# Minibinder design against an archaeal SCP2 domain-containing protein

Target sequence: MSSKDILSVIVDGVNANPNVSKEIASWDKIIQFKLSDSPSYYVHVSQGKFSLAEGEKTPASATISAADSVLTEIFTGATDPVKAFLQGKVKISGDIFGAQKLTGIISKARK

Starting binder: SEEDLLEEAFYLAMDHEDSKNPEIRRLAREIADELIKLKPPSRKKIIRLLKKLKRAVDRDKRQ

Folding the sequences together gives this model.
């Protein structure tokens, strides 16, 4: 199961959570995921909801680059996204705080 | 440990990146810039910035 498939399920769950919707209510961000071994995808956060789409969207607020397996570990909560970044398992450009806040919500929702 | 230091610095900067205090925002940004560069982050620079950020936050609470 790919990281995109896992993320799709999580996105449906977090979109149903009013606490998450309140936390991100003012966000208007695009977080691009560039995978070393799979097609790219991005998450658009707008109007208190996440949307997931295949491909690339420019301009993006931040870009997260990693292998598919690393993103799977992050999205399932097996690896802390901040630790993965500090260990060099992911590379982030742009709004690093926005990127890590978003992956943190995803990681905690899967738990 | 070095990983614990970097993690502390990242989380503190993330918590304060949208502060109304421009010195706090700038220090948070400097920590982020050090952590996102392609080279390994400088331990000495992170310690210095973390101390400055903590002091700036403490001063802000007293005002």
């Amino acid at each position: 199961m790919s990281s995109k498939d896992i993320l799709s399920v999580i996105v449906d769950g977090v979109n149903a959570n009013p606490n998450v919707s309140k936390e991100i209510a003012s966000w208007d961000k695009i977080i691009q995921f560039k995978l070393s071994d799979s097609p790219s995808y991005y998450v658009h956060v707008s109007q208190g909801k996440f949307s997931l789409a295949e491909g690339e969207k420019t301009p993006a607020s931040a870009t997260i680059s990693a292998a598919d397996s690393v993103l799977t570990e992050i999205f399932t909560g097996a690896t802390d996204p901040v630790k993965a970044f500090l260990q060099g398992k992911v590379k982030i450009s742009g709004d690093i705080f926005g990127a890590q806040k978003l992956t943190g919500i995803i990681s905690k929702a899967r738990k | 440990s070095e990983e614990d230091l970097l993690e502390e610095a990242f989380y503190l900067a993330m918590d304060h990146e949208d502060s109304k205090n421009p010195e706090i925002r700038r220090l948070a940004r400097e920590i982020a810039d050090e952590l996102i560069k392609l080279k390994p982050p400088s331990r000495k620079k992170i310690i210095r910035l973390l101390k400055k950020l903590k002091r700036a936050v403490d001063r802000d609470k007293r005002q």

All structures and binding effects described here were computed, and none were measured.

## Helices 1 and 2 near the target's Q87 and I96

The first candidate carried E3S, and its predicted effect was, in a word, neutral. E3, in the binder's first helix, had hydrogen-bonded to the target's Q87, while the shorter serine made no lasting contact. That bond appeared dispensable, and the starting design remained the running best.

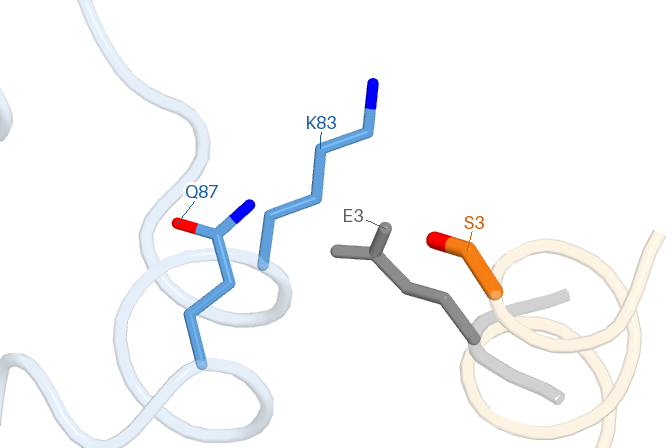
E3S near the target's K83 and Q87, with the old side chain in gray, the new one in orange and target residues in blue. Here and below, any dashes link polar atoms that lie close in one sampled model; some don't hold up in repeat predictions, and the text doesn't count them.

For predicted binding, I36N in helix 2 was beneficial. Isoleucine had rested against the target's I96. Asparagine kept that contact, reached the target's F85 and hydrogen-bonded to the backbone of its I92, while binder L35 picked up target L86. An amide can pair with an exposed strand backbone as a hydrocarbon cannot, which probably explains the gain. This candidate became the running best.

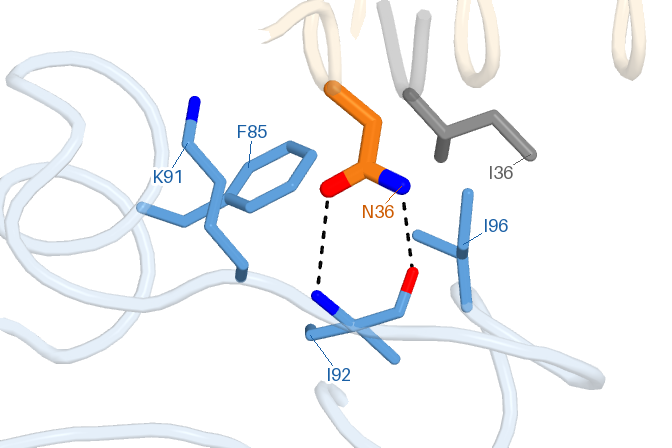
I36N with the target's F85, K91, I92 and I96.

## Helix 1 and the following loop

Following L6I/E7S/Y11W/M14F, the complex showed impaired predicted binding. The pose shifted: W11 left the target's V82 for G104 and K108, and F14 left its F97 for E23, W27 and I105, keeping K101. I6 still touched target L86, and S7 hydrogen-bonded to target D80. Binder F10, however, lost the target's F85 and I96, and binder E17 lost F97. The larger aromatics may have drawn the helix off its hydrophobic seat, though no change was isolated. The candidate was dropped.

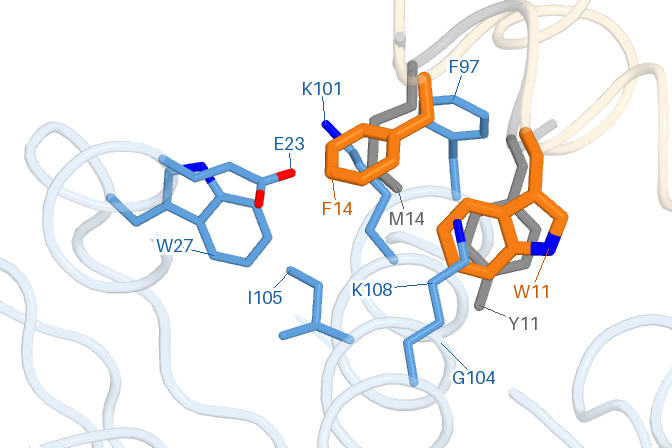
M14F and Y11W, with the old binder laid onto the new pose, and the target's E23, W27, F97, K101, G104, I105 and K108.

Against the running best, E7A/Y11Q/K45E tied on predicted affinity. E7 had lain against the target's K83 and L86, whereas alanine only grazed L86. Glutamine gave up the tyrosine's contact with target V82, and position 45, in helix 3, had no stable contact either way. The lost contacts seemed to matter little, and the changes were not kept.

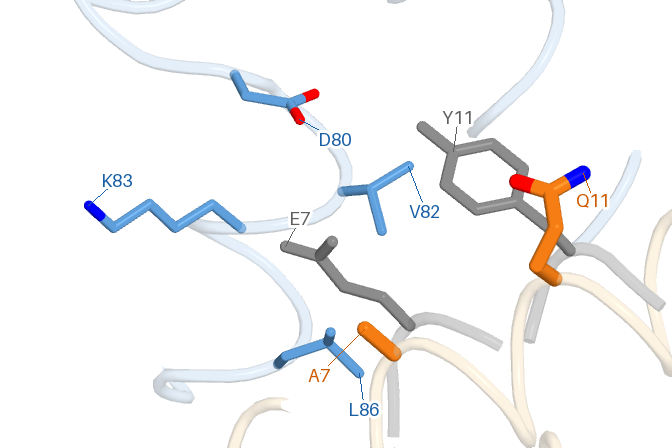
E7A and Y11Q with the target's D80, V82, K83 and L86.

The prediction for E7L/E17D/L35K was, in short, much worse. No reliable pose emerged, so only the old contacts offered clues. E7 had touched the target's K83 and L86, E17 had lain on its F97 and formed a salt bridge with K101, and L35 had covered F85 and L86. Shortening the acid or putting a charge against hydrophobic residues could each have been costly. All were discarded.

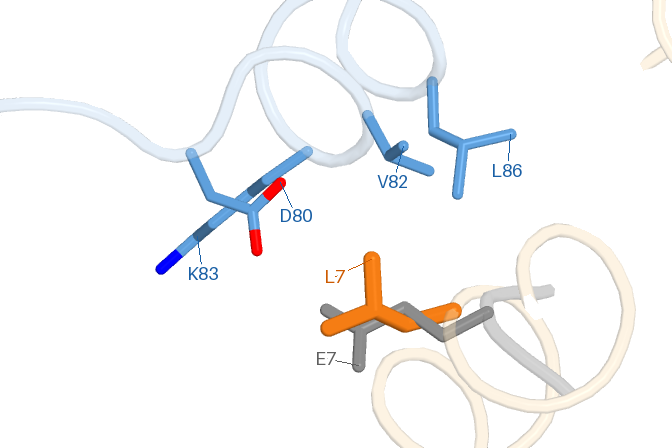
E7L with the target's D80, V82, K83 and L86.

For modelled binding, F10P/A13I/E17K/D33L was very harmful. The complex could not be placed with confidence. F10 had nestled among the target's V82, F85, I96, F97 and Q100, and proline would both remove the ring and strain helix 1. E17K put a positive charge where target K101 had found an acid. A13 had touched target F97 and D33 had skimmed I96. With several plausible culprits, the candidate was set aside.

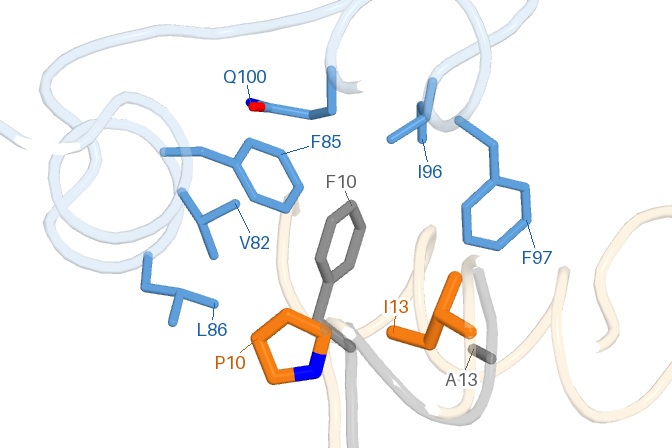
F10P and A13I, laid onto the earlier design's pose, with the target's V82, F85, L86, I96, F97 and Q100.

## The rim near the target's D95, L86 and D80

After A32E, predicted binding was essentially unchanged. Glutamate kept the alanine's contacts with the target's I96 and F97 but sat near its D95, a like charge. Binder M14 gained target Q100, while L35 lost target L86. Gains and penalties may have cancelled, and alanine stayed.

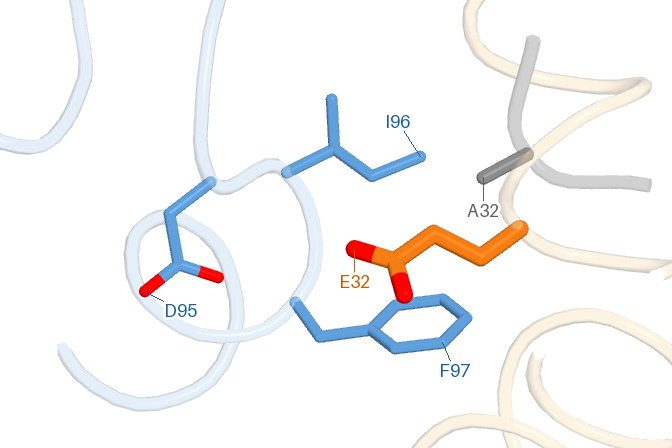
A32E with the target's D95, I96 and F97.

Compared with the running best, L6F/Y11Q/L38G won on predicted affinity. Phenylalanine took over the leucine's contact with the target's L86. Q11 only brushed target V82, and G38, in a loop, nearly gave up the leucine's contact with target K91. A broader surface against L86 or a more flexible loop might have helped, but neither was tested alone. All three changes were carried forward.

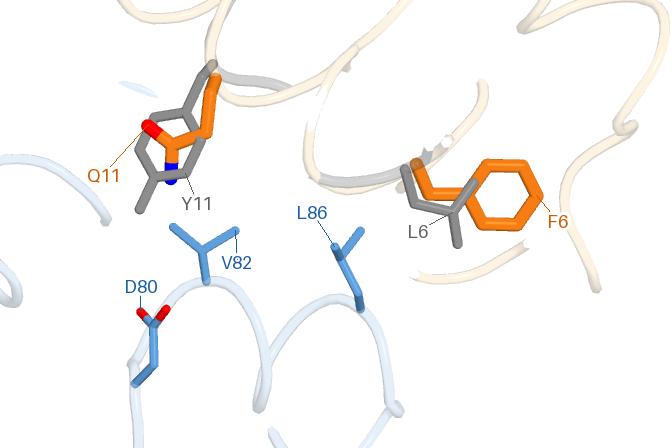
Y11Q and L6F with the target's D80, V82 and L86.

In a word, E7A on its own was predicted to be neutral. Glutamate now formed a salt bridge with the target's K83 but also lay near its acidic D80. Alanine shed both and only skimmed the target's V82 and L86. Attraction and repulsion had plausibly been offsetting each other. The running best stood.

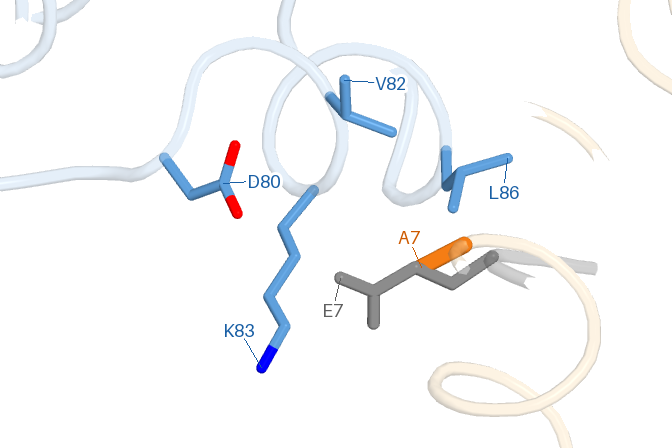
E7A with the target's D80, V82, K83 and L86.

## The loop facing the target's K101, and changes along the helices

For predicted binding, E17L was severely harmful. No dependable pose remained. Glutamate had laid its carbon chain along the target's F97 and K101 and paired its charge with the lysine. Leucine offers the hydrocarbon without the polar tip, so this single change suggested that the pairing mattered greatly. E17 was retained.

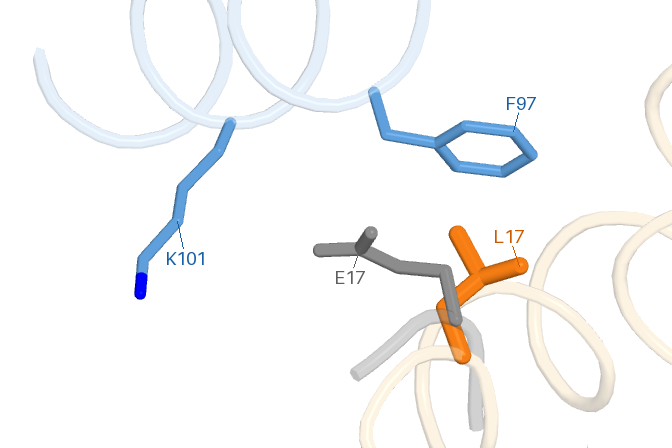
E17L with the target's F97 and K101.

Following F6M/E7K/E17S/K37L, the model showed weaker binding. M6 still touched the target's L86, K7 traded a salt bridge with target K83 for one with D80, and position 37 stayed clear of the target. S17 kept target F97 and replaced the salt bridge to K101 with a hydrogen bond, while binder D18 paired with that lysine. These substitutes may explain why a pose survived without E17, though the loss could not be pinned on one change. None was kept.

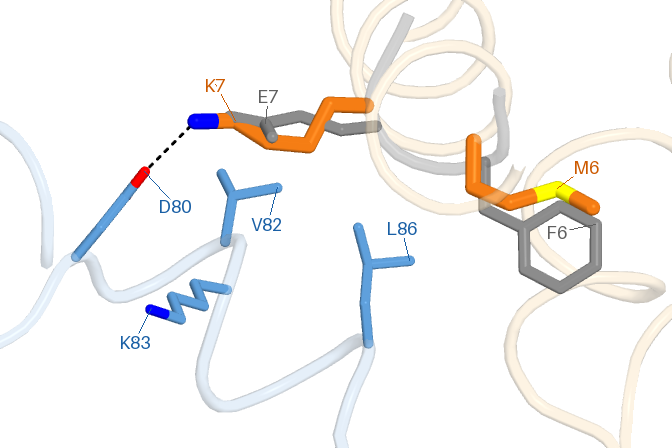
E7K and F6M with the target's D80, V82, K83 and L86.

Against the running best, L5E/E7A/A13G/R29L came out ahead on predicted affinity. Position 5 had no lasting target contact before or after, and A7 again shed the interactions with the target's D80 and K83. G13 touched target F97 more lightly than alanine had. R29 had grazed the target's G94, I96 and F97, and leucine grazed only F97. The contacts did not explain the gain, and E7A alone had been neutral. This became the running best.

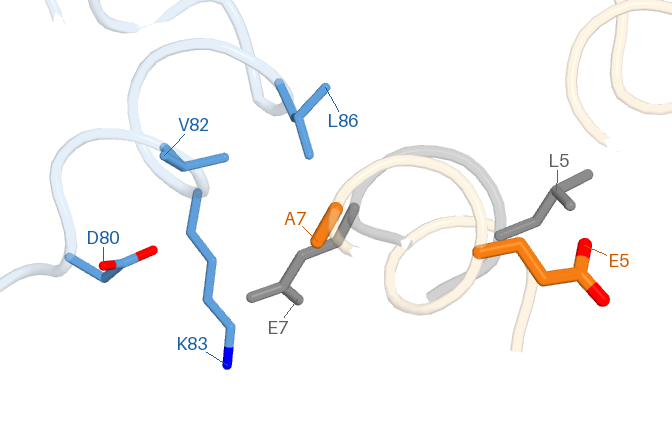
E7A and L5E with the target's D80, V82, K83 and L86.

## The hydrophobic centre and the binder's periphery

Summed up, the prediction for E3D/F10M/A32S/N36S was far worse. D3 lost the hydrogen bond to the target's Q87. M10 reached the same target residues as phenylalanine, though a flexible chain may fill that space less well, and S32 still touched target F97. S36 kept target I96 but lost F85 and the backbone bond to I92. Since E3S had been tolerated earlier, suspicion fell mainly on positions 10 and 36, without proof. The candidate was rejected.

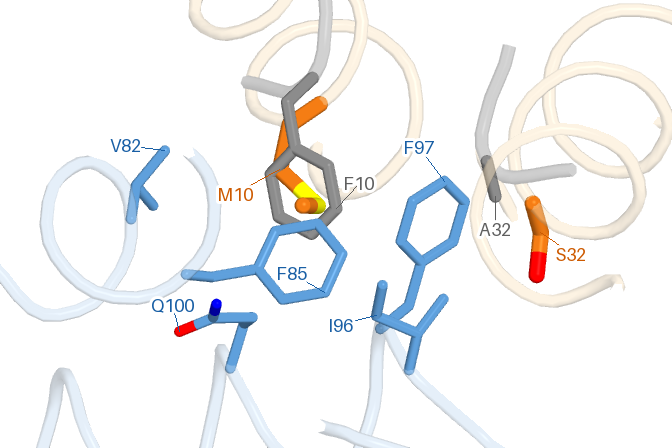
F10M and A32S with the target's V82, F85, I96, F97 and Q100.

For computed binding, K61R was inconsequential. Neither side chain at this helix 3 position engaged the target steadily, and the charge was conserved. Lysine stayed.

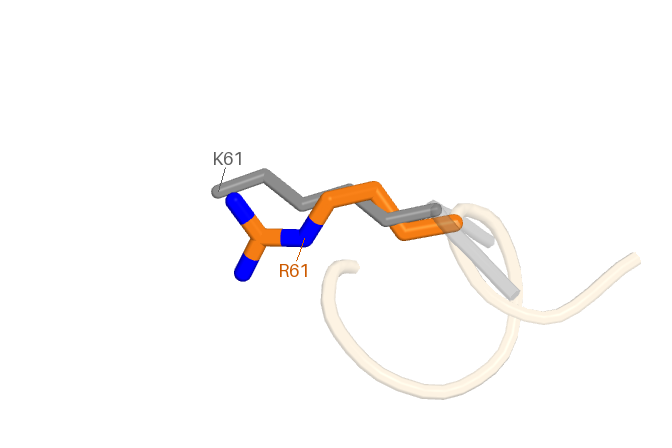
K61R, with no target residue close enough to be drawn.

Following D18A, modelled binding was about the same. This loop aspartate had only brushed the target's K101, and alanine made no stable contact. With E17 in place, a second acid seemed unnecessary. The change was not adopted.

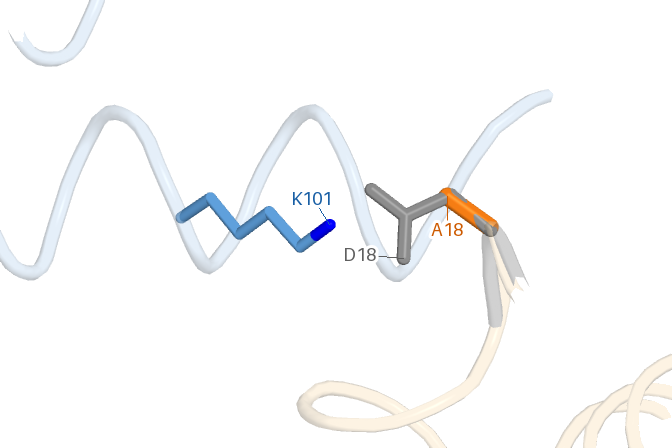
D18A with the target's K101.

Against the running best, E3R/F10W/A32V lost heavily on predicted affinity. No trustworthy pose was found. E3 had bonded to the target's Q87, F10 had filled the hydrophobic centre, and A32 had sat against target F97. Tryptophan may have been too large, and branched valine may have fitted the helix poorly, but their effects could not be separated. The running best was kept.

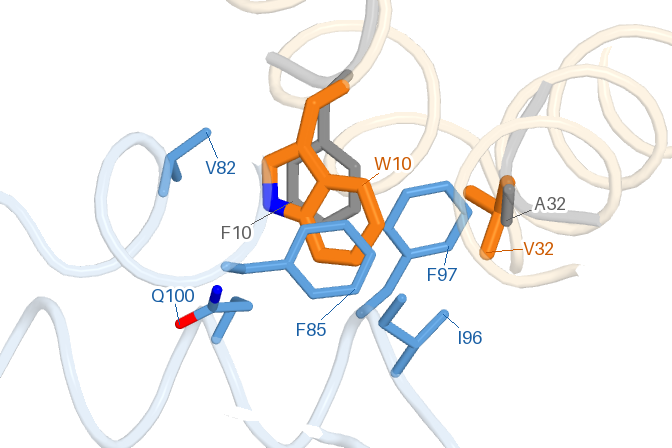
F10W and A32V, laid onto the earlier design's pose, with the target's V82, F85, I96, F97 and Q100.

## What the target wants

The overall best design carried L5E/L6F/E7A/Y11Q/A13G/R29L/I36N/L38G. It was predicted to bind far better than the start, with a confidently modelled interface.

Final binder: SEEDEFAEAFQLGMDHEDSKNPEIRRLALEIADELNKGKPPSRKKIIRLLKKLKRAVDRDKRQ

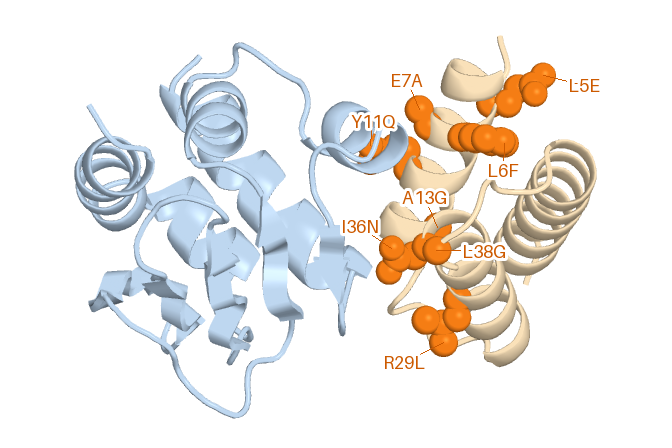
The final complex, with the target in pale blue, the binder in pale orange and side chains that differ from the start as orange spheres.

The predictions favored hydrophobic cover for the target's V82, F85, L86, I96 and F97. Binder F10 sat at the centre, supported by F6 on target L86, L35 on F85, and M14, A28 and A32 around F97. Two polar residues had the clearest single-change support: glutamate at 17, paired with target K101, and asparagine at 36, bonded to the backbone of target I92. Binder positions 3, 7, 18 and 61 tolerated the single changes tried.

The predictions argued against replacing E17, especially with a nonpolar residue. Less certainly, because the changes came in groups, they also disfavored replacing F10, shortening N36, putting a charge at 35, and placing larger aromatics at 11 and 14.